# Reading Mutations at an Interface: Holo-[acyl-carrier-protein] Synthase

The target is holo-[acyl-carrier-protein] synthase from unclassified Actinomycetes.

Target sequence: MTVPPDLPALDLTVGSIRGVGIDLVQISRLDAALARQPSLQQRLFTAQEYESAHSLTAGQVEPVAQLAMFFAAKESVMKALGRGIDSMEFTEIEIGRATDTSWGLTLGGRAALLAGQVGVNTWHLSMTCTPAMAQALVLGLAV

Starting binder sequence: MYLRLSYKDGKYSATLFDDDDEEELESVPIDPNKNVVKLAEFEIPGDDDVKLALTYNREKKELRATLTHDGNTGTSTINFSPASLASR

Predicted complex (target, then binder):
């Protein structure tokens, strides 16, 4: 085999997979951390993310659960790129609405540079939660 | 936690790592002949019966992560089909 496969036995018709990240965040732990250190909010989230978490979305997700999902998504991006938390700022990874029903990622600064070095030009993001845990799944592609 | 997919000696595997100390938690061989491929499945010790399963369905071109905690279930799904991607 002259080219190593990115993901085994996966159909790559949509592009070359450069990384897969998955992360879990305990919602109460994030909530406690934010209460203990108010400045942490601005280090982890953009103003748009904070506003989005507190906007009306049919009332089914508490703001802190939504923030925990955003945080899990950002950690998933770092993992998909093979980088630790010191390689980029959390606010350089911004989660936002791609459509009324889907979420997307915008990378800036150091995060965008590292994504370019890995060859990622397209991101897929899915998030979910239970009452206690937030989870994100991230896929980075070269298409 | 993060997942590393690897290819070695003609075999695919999925390996799960602990973020904090980068310790390998589980490695699962991937059977290339199955339609639904389990990439990881484990219980998180000490975290109140947290279970995580990551699967790929070849016919649907669907990567799925299922989180279960205290009987509650959450599912994250990424679909690779051309129709799904064209609508993004």
């Amino acid at each position: 085999m002259t080219v190593p496969p990115d993901l085994p036995a996966l159909d790559l018709t949509v592009g070359s997979i450069r990384g897969v990240g998955i992360d879990l965040v305990q919602i109460s732990r994030l909530d406690a951390a934010l209460a203990r250190q108010p400045s942490l909010q601005q280090r982890l989230f953009t103003a748009q993310e904070y506003e989005s978490a507190h906007s009306l979305t049919a009332g089914q997700v508490e703001p802190v659960a939504q923030l925990a999902m955003f945080f899990a998504a950002k950690e998933s991006v770092m993992k998909a790129l093979g980088r630790g938390i010191d390689s980029m700022e959390f606010t350089e990874i911004e989660i936002g609405r791609a459509t009324d029903t889907s979420w997307g990622l915008t990378l800036g600064g150091r995060a965008a540079l590292l994504a370019g070095q890995v060859g990622v030009n397209t991101w897929h993001l899915s998030m979910t939660c239970t009452p206690a845990m937030a989870q994100a799944l991230v896929l980075g592609l070269a298409v | 936690m993060y997942l590393r997919l690897s290819y070695k000696d003609g075999k695919y595997s999925a390996t799960l790592f602990d973020d904090d100390d980068e310790e390998e938690l589980e490695s699962v061989p991937i059977d290339p002949n199955k339609n639904v491929v389990k990439l990881a499945e484990f219980e998180i010790p000490g975290d109140d019966d947290v279970k995580l399963a990551l699967t790929y369905n070849r016919e649907k071109k669907e990567l799925r992560a299922t989180l279960t905690h205290d009987g509650n279930t959450g599912t994250s799904t990424i679909n690779f089909s051309p129709a799904s991607l064209a609508s993004r």

The structures here are computer models, and the binding outcomes are computed from those models too, not measured.

## L54I

Q: Is L54I a neutral change as far as predicted binding goes?

A: No, it's beneficial. The candidate is predicted to bind better than the starting design, so L54I is carried forward as the baseline. Position 54 is on the binder's fifth strand. Leu54 makes only slight contact with the target's Leu137, while Ile54 sits firmly against the target's Ile22. Backbone hydrogen bonds also appear between binder Met1 and target Ile22, and between binder Leu3 and target Val20. The salt bridge from binder Lys61 to target Asp11 disappears. A likely reason for the gain is the closer nonpolar contact with Ile22.

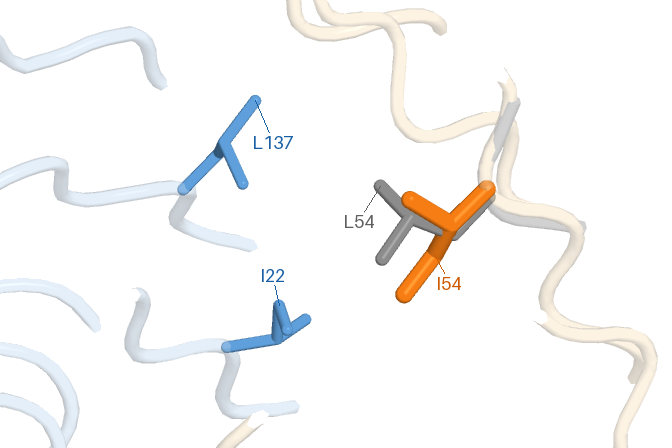
L54I in close-up, with the old side chain in gray, the new one in orange, and the target's Ile22 and Leu137 in blue. These views use one predicted model apiece and draw its polar contacts as dashes; the description keeps to bonds found in a majority of the models.

## D18F, L63F and N72H

Q: What is the expected affinity change for the variant carrying D18F, L63F and N72H?

A: None to speak of, and the baseline stays as it was. Position 18, in a loop, has no steady target contact with either residue. On the sixth strand, Leu63 rests on the target's Leu137, while Phe63 reaches Leu12, Ile17 and Leu139 instead. On the seventh strand, Asn72 and His72 both touch the target's Thr130 and Pro131. Elsewhere, binder Arg58 bonds to the backbone of target Ala9 and the Lys61–Asp11 salt bridge returns, but binder Leu52 leaves Ile22 and binder Ala65 leaves Leu137. These gains and losses may offset one another.

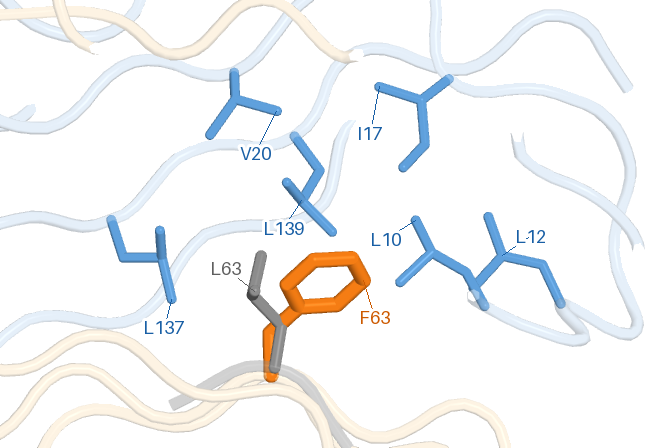
L63F in close-up, with the target's Leu10, Leu12, Ile17, Val20, Leu137 and Leu139.

## L67V, S76A and I78V

Q: Which direction does the predicted affinity for the target move with L67V, S76A and I78V together?

A: Downward, and by a wide margin, so the baseline is kept. Leu67, on the sixth strand, touches the target's Leu24, Thr130, Met133 and Gln135; Val67 keeps only Leu24 and Gln135. On the seventh strand, Ser76 contacts Ser126 and Leu137 and hydrogen-bonds to Gln135, while Ala76 keeps only Ser126. Nearby, Ile78 touches His124, Leu137, Val138 and Leu139, and Val78 gives up Val138. The whole binder also shifts in the model. Each new side chain is smaller, and alanine lacks serine's hydroxyl, so lost packing and a lost polar bond may both contribute. The shares can't be separated.

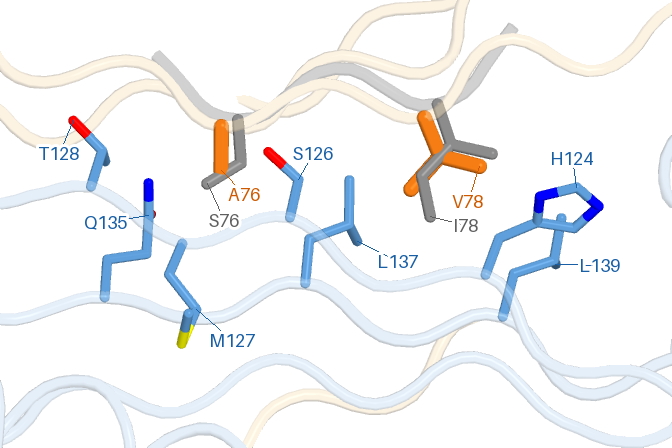
I78V and S76A in close-up, with the target's His124, Ser126, Met127, Thr128, Gln135, Leu137 and Leu139.

## I78A

Q: Is I78A a neutral change as far as predicted binding goes?

A: No, it's detrimental, and heavily so. The baseline keeps Ile78, which lies on the seventh strand against the target's His124, Leu137, Val138 and Leu139. With Ala78 the model no longer places the binder with confidence, so its new contacts can't be read reliably. This mutation stands alone, so the predicted loss belongs to it. Alanine is probably too small to fill the nonpolar space that isoleucine occupies.

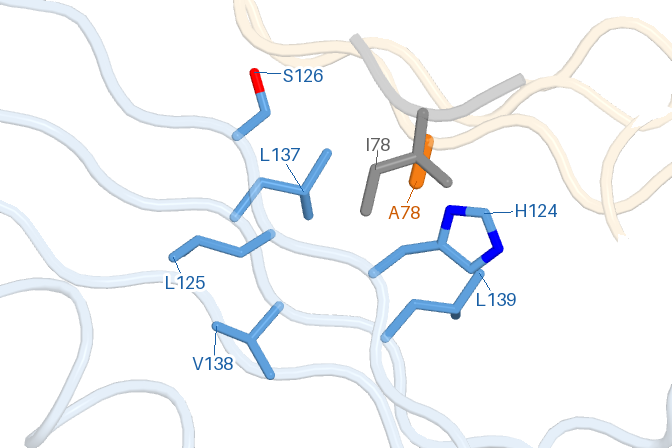
I78A in close-up, with the target's His124, Leu125, Ser126, Leu137, Val138 and Leu139.

## L67F

Q: What is the expected affinity change for the L67F variant?

A: An increase, and L67F joins the baseline. On the sixth strand, Phe67 touches the same target residues as Leu67 did: Leu24, Thr130, Met133 and Gln135. The improvement comes even though binder Met1 loses Leu24, binder Asn72 loses Pro131, and the backbone of binder Thr75 loses its hydrogen bond to Thr128. The larger aromatic ring plausibly covers more nonpolar surface in the same spot.

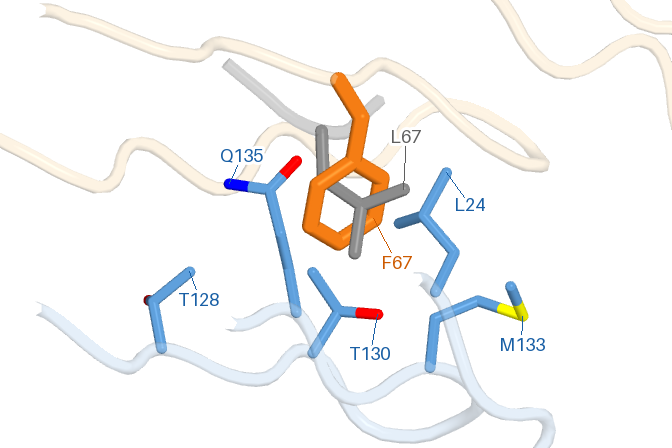
L67F in close-up, with the target's Leu24, Thr128, Thr130, Met133 and Gln135.

## S84K

Q: Which direction does the predicted affinity for the target move with S84K?

A: Nowhere; it stays put, and so does the baseline. Position 84 is on the binder's helix, where neither Ser84 nor Lys84 has a steady target contact. The only other change is that binder Tyr7 loses its contact with the target's Pro4. Lysine's positive charge probably has little effect because it has no steady partner on the target.

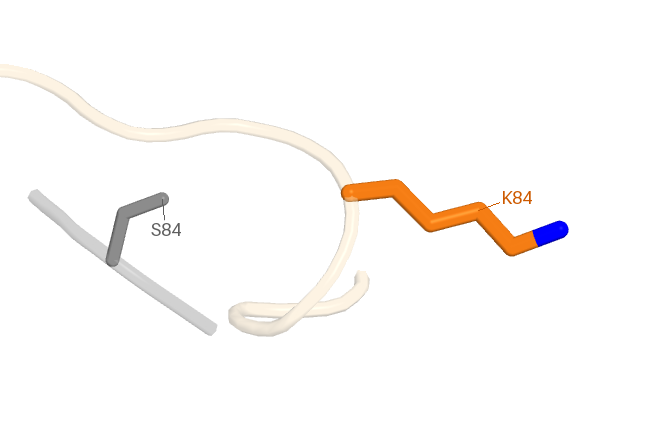
S84K in close-up, with the old binder laid onto the new pose and no target residue close enough to be drawn.

## Y2A, L5F and R88N

Q: Is the combination of Y2A, L5F and R88N neutral as far as predicted binding goes?

A: No, it's beneficial, and all three mutations enter the baseline. On the first strand, Tyr2 and Ala2 both touch the target's Lys79. Further along that strand, Leu5 only grazes the target's Leu7, and Phe5 only grazes Ile17 and Val20. Position 88, in the loop at the chain's end, has no steady target contact before or after. Phenylalanine's extra nonpolar surface may help, but the contacts are too slight to explain the gain, and nothing here shows which mutation is responsible.

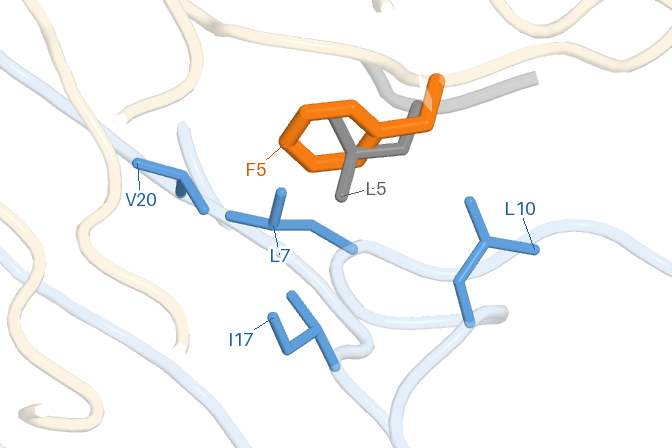
L5F in close-up, with the target's Leu7, Leu10, Ile17 and Val20.

## S84K on the updated baseline

Q: What is the expected affinity change for the S84K variant, now that the baseline carries Ala2, Phe5 and Asn88?

A: None to speak of, and Ser84 stays in the baseline. On the helix, Lys84 again finds no steady target contact, just like the serine it replaces, and no other contact changes. The simplest inference is that this position lies too far from the target for a change in charge to matter much.

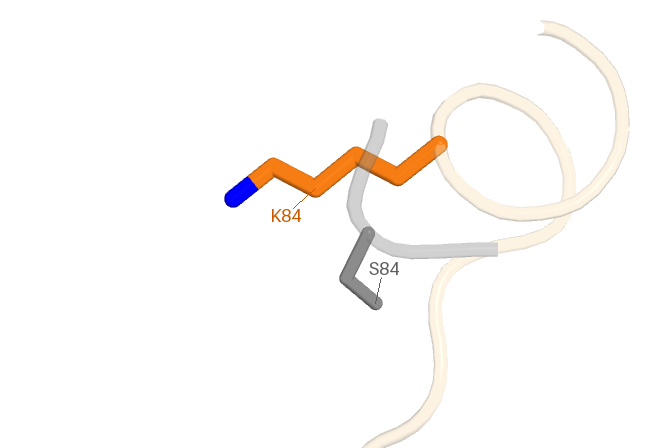
S84K in close-up on the updated baseline, with no target residue close enough to be drawn.

## F17Y, I44V and A86P

Q: Which direction does the predicted affinity for the target move with F17Y, I44V and A86P?

A: Nowhere; it stays level, and the baseline is unchanged. Position 17, on the second strand, and position 86, on the helix, have no steady target contact with either residue. On the fourth strand, Ile44 and Val44 both touch the target's Leu24 only lightly. With so little contact at stake, a flat result is unsurprising, though opposing small effects could be hidden.

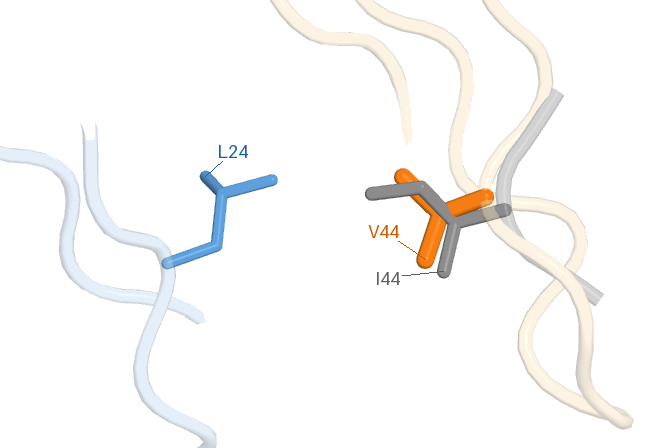
I44V in close-up, with the target's Leu24.

## L3I, T73Q and S76D

Q: Is the set L3I, T73Q and S76D neutral as far as predicted binding goes?

A: No, it's detrimental, and the baseline stays. On the first strand, Ile3 keeps Leu3's backbone hydrogen bond and packing with target Val20, and adds Ile22. On the seventh strand, Thr73 and Gln73 both graze Thr130. Nearby, Asp76 keeps Ser76's contacts with Ser126, Leu137 and Gln135, and adds contacts and hydrogen bonds at Ser126, Met127 and Thr128. More contacts, then, accompany a worse prediction. The cost of burying aspartate's negative charge is one possible reason, but the mutations came together.

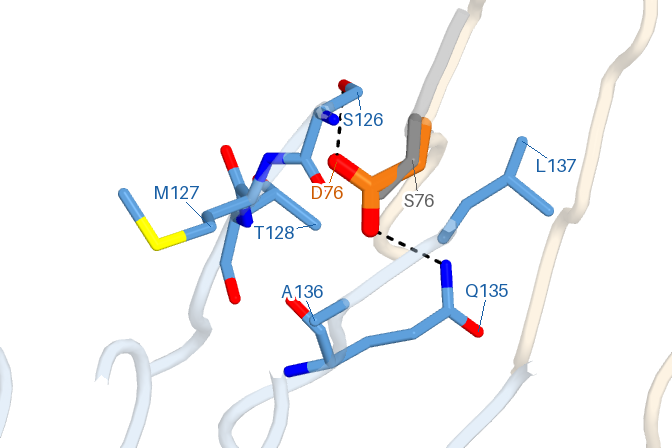
S76D in close-up, with the target's Ser126, Met127, Thr128, Gln135, Ala136 and Leu137.

## L52A

Q: What is the expected affinity change for the L52A variant?

A: A decrease, so Leu52 remains in the baseline. On the fifth strand, Leu52 packs against the target's Ile22, while Ala52 has no steady target contact. No other mutation is involved. Alanine's short side chain probably gives up useful nonpolar contact.

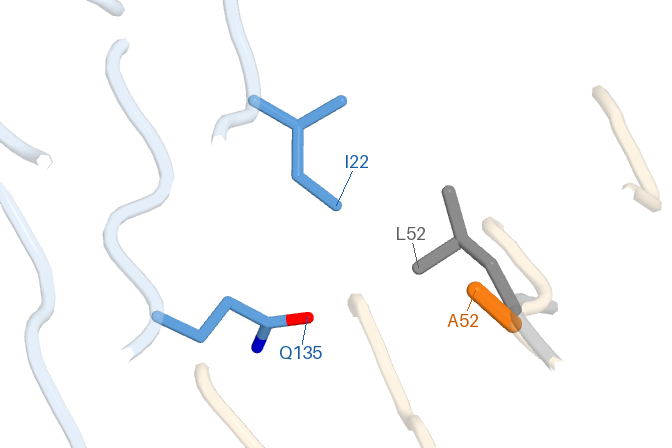
L52A in close-up, with the target's Ile22 and Gln135.

## L16F, D21E and L85M

Q: Which direction does the predicted affinity for the target move with L16F, D21E and L85M?

A: Downward, and the baseline holds. On the second strand, Leu16 and Phe16 both graze the target's Ile22. In a loop, Asp21 grazes Gly82, and Glu21 adds a light touch on Lys79. On the helix, Leu85 packs against Val14, while Met85 turns to His124 and Leu141. Binder Phe80 gains His124, but binder Leu52 loses Ile22. That last loss may contribute, though the contacts don't settle which mutation does the harm.

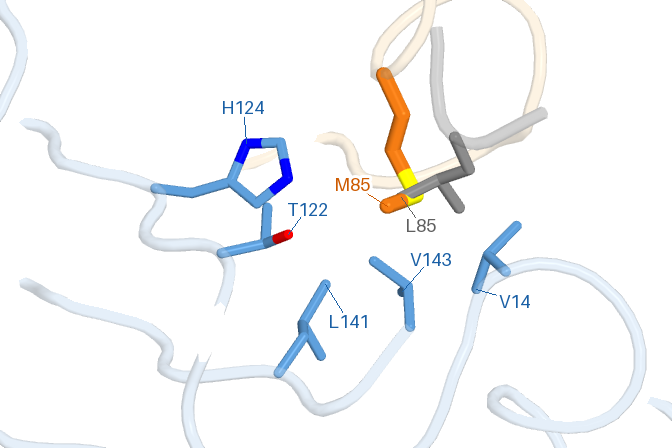
L85M in close-up, with the old binder laid onto the new pose and the target's Val14, Thr122, His124, Leu141 and Val143.

## M1A

Q: Is M1A a neutral change as far as predicted binding goes?

A: No, it's detrimental, and Met1 stays in the baseline. At the start of the first strand, Met1 and Ala1 both keep the backbone hydrogen bond to the target's Ile22. Binder Arg4 even gains a hydrogen bond to the backbone of Lys79, and binder Phe5 gains contact with Leu10. The listed contacts therefore don't explain the drop; methionine's greater nonpolar bulk may matter.

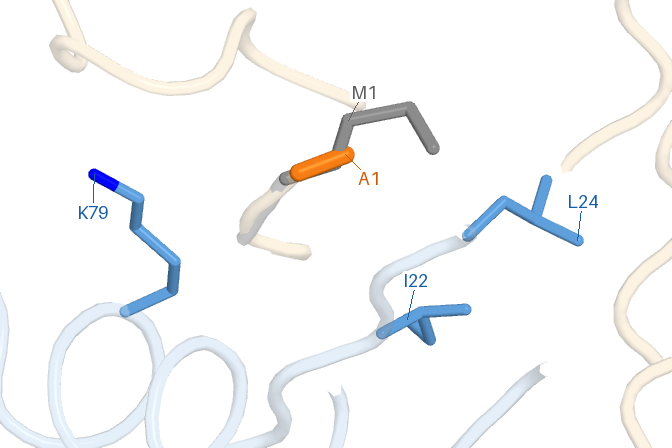
M1A in close-up, with the target's Ile22, Leu24 and Lys79.

## A86P

Q: What is the expected affinity change for the A86P variant?

A: None to speak of, and Ala86 stays in the baseline. On the helix, neither Ala86 nor Pro86 has a steady target contact, though binder Phe5 gains contact with the target's Leu10. Proline is rigid, but here, away from the target, that probably matters little to the predicted outcome.

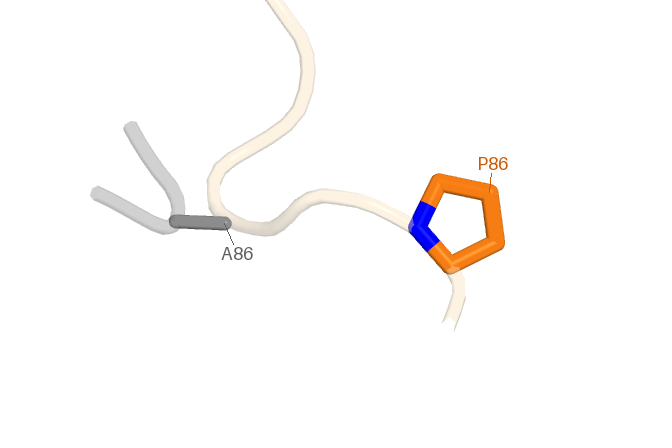
A86P in close-up, with the old binder laid onto the new pose and no target residue close enough to be drawn.

## N72L

Q: Which direction does the predicted affinity for the target move with N72L?

A: Nowhere; it holds steady, and Asn72 stays in the baseline. On the seventh strand, Asn72 touches the target's Thr130, and Leu72 adds Pro131. Binder Tyr12 also gains Pro8, and binder Tyr56 hydrogen-bonds to the backbone of Leu10. These additions bring no predicted benefit, perhaps because the site accepts polar and nonpolar side chains alike.

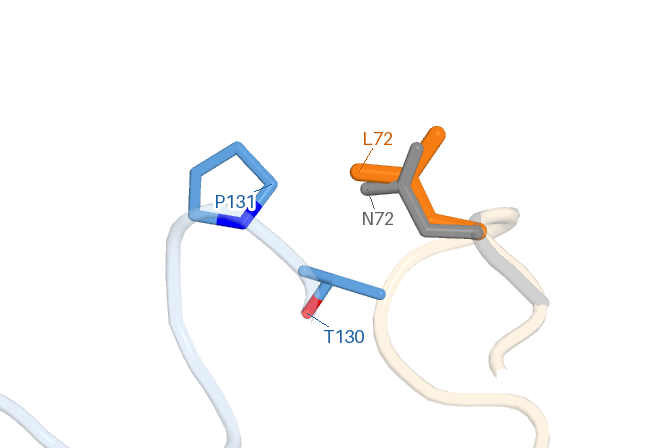
N72L in close-up, with the target's Thr130 and Pro131.

## L3I, Y7T and L85Y

Q: Is the trio L3I, Y7T and L85Y neutral as far as predicted binding goes?

A: No, it's detrimental, and the baseline stands. On the first strand, Ile3 again keeps Val20 and adds Ile22, while Tyr7's light touch on Thr2 vanishes with Thr7. On the helix, Leu85 packs against Val14, but Tyr85 has no steady target contact. Binder Phe80 gains Thr13. Losing leucine's nonpolar contact at position 85 may be part of the cost, but the mutations aren't separated.

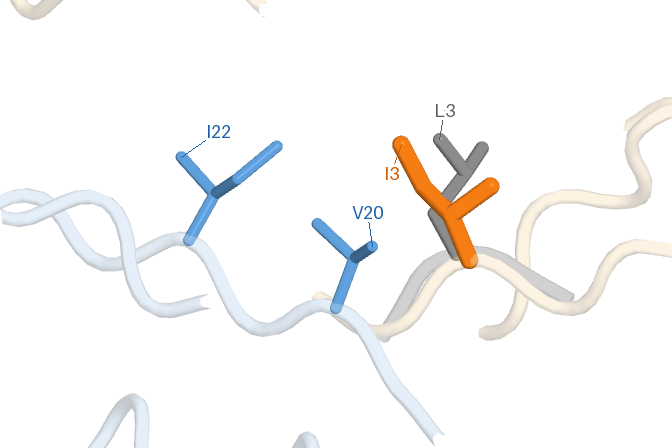
L3I in close-up, with the target's Val20 and Ile22.

## The final design

The overall best is the baseline carrying L54I, L67F, Y2A, L5F and R88N. It is predicted to bind far better than the starting design.

Final binder sequence: MALRFSYKDGKYSATLFDDDDEEELESVPIDPNKNVVKLAEFEIPGDDDVKLAITYNREKKELRATFTHDGNTGTSTINFSPASLASN

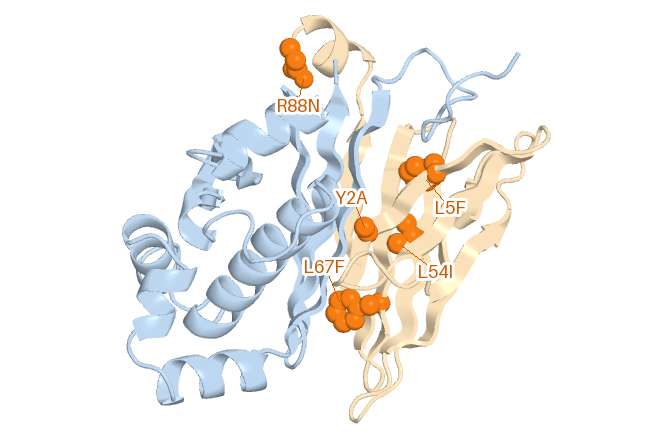
The whole final complex, with the target in pale blue, the binder in pale orange, and the side chains that differ from the start as orange spheres.

## What this target wants from a binder

The predictions favor a nonpolar core on the binder's strands. Position 78 wants isoleucine's bulk: alanine alone is very costly, and valine appears in a set that does badly. Position 67 favors phenylalanine over leucine. Leucine at 52 and isoleucine at 54 suit the target's Ile22, and methionine is preferred to alanine at position 1.

Some lessons are less certain because mutations came together. Serine looks best at 76, where sets with alanine or aspartate both fare worse. Leucine looks safest at 3 and 85. The gain from Ala2, Phe5 and Asn88 belongs to the set.

Position 72 tolerates change, and positions 84 and 86 seem to offer little leverage. The main things to avoid are shrinking the nonpolar core, burying a charge near position 76, and assuming that added contacts will mean a better predicted outcome.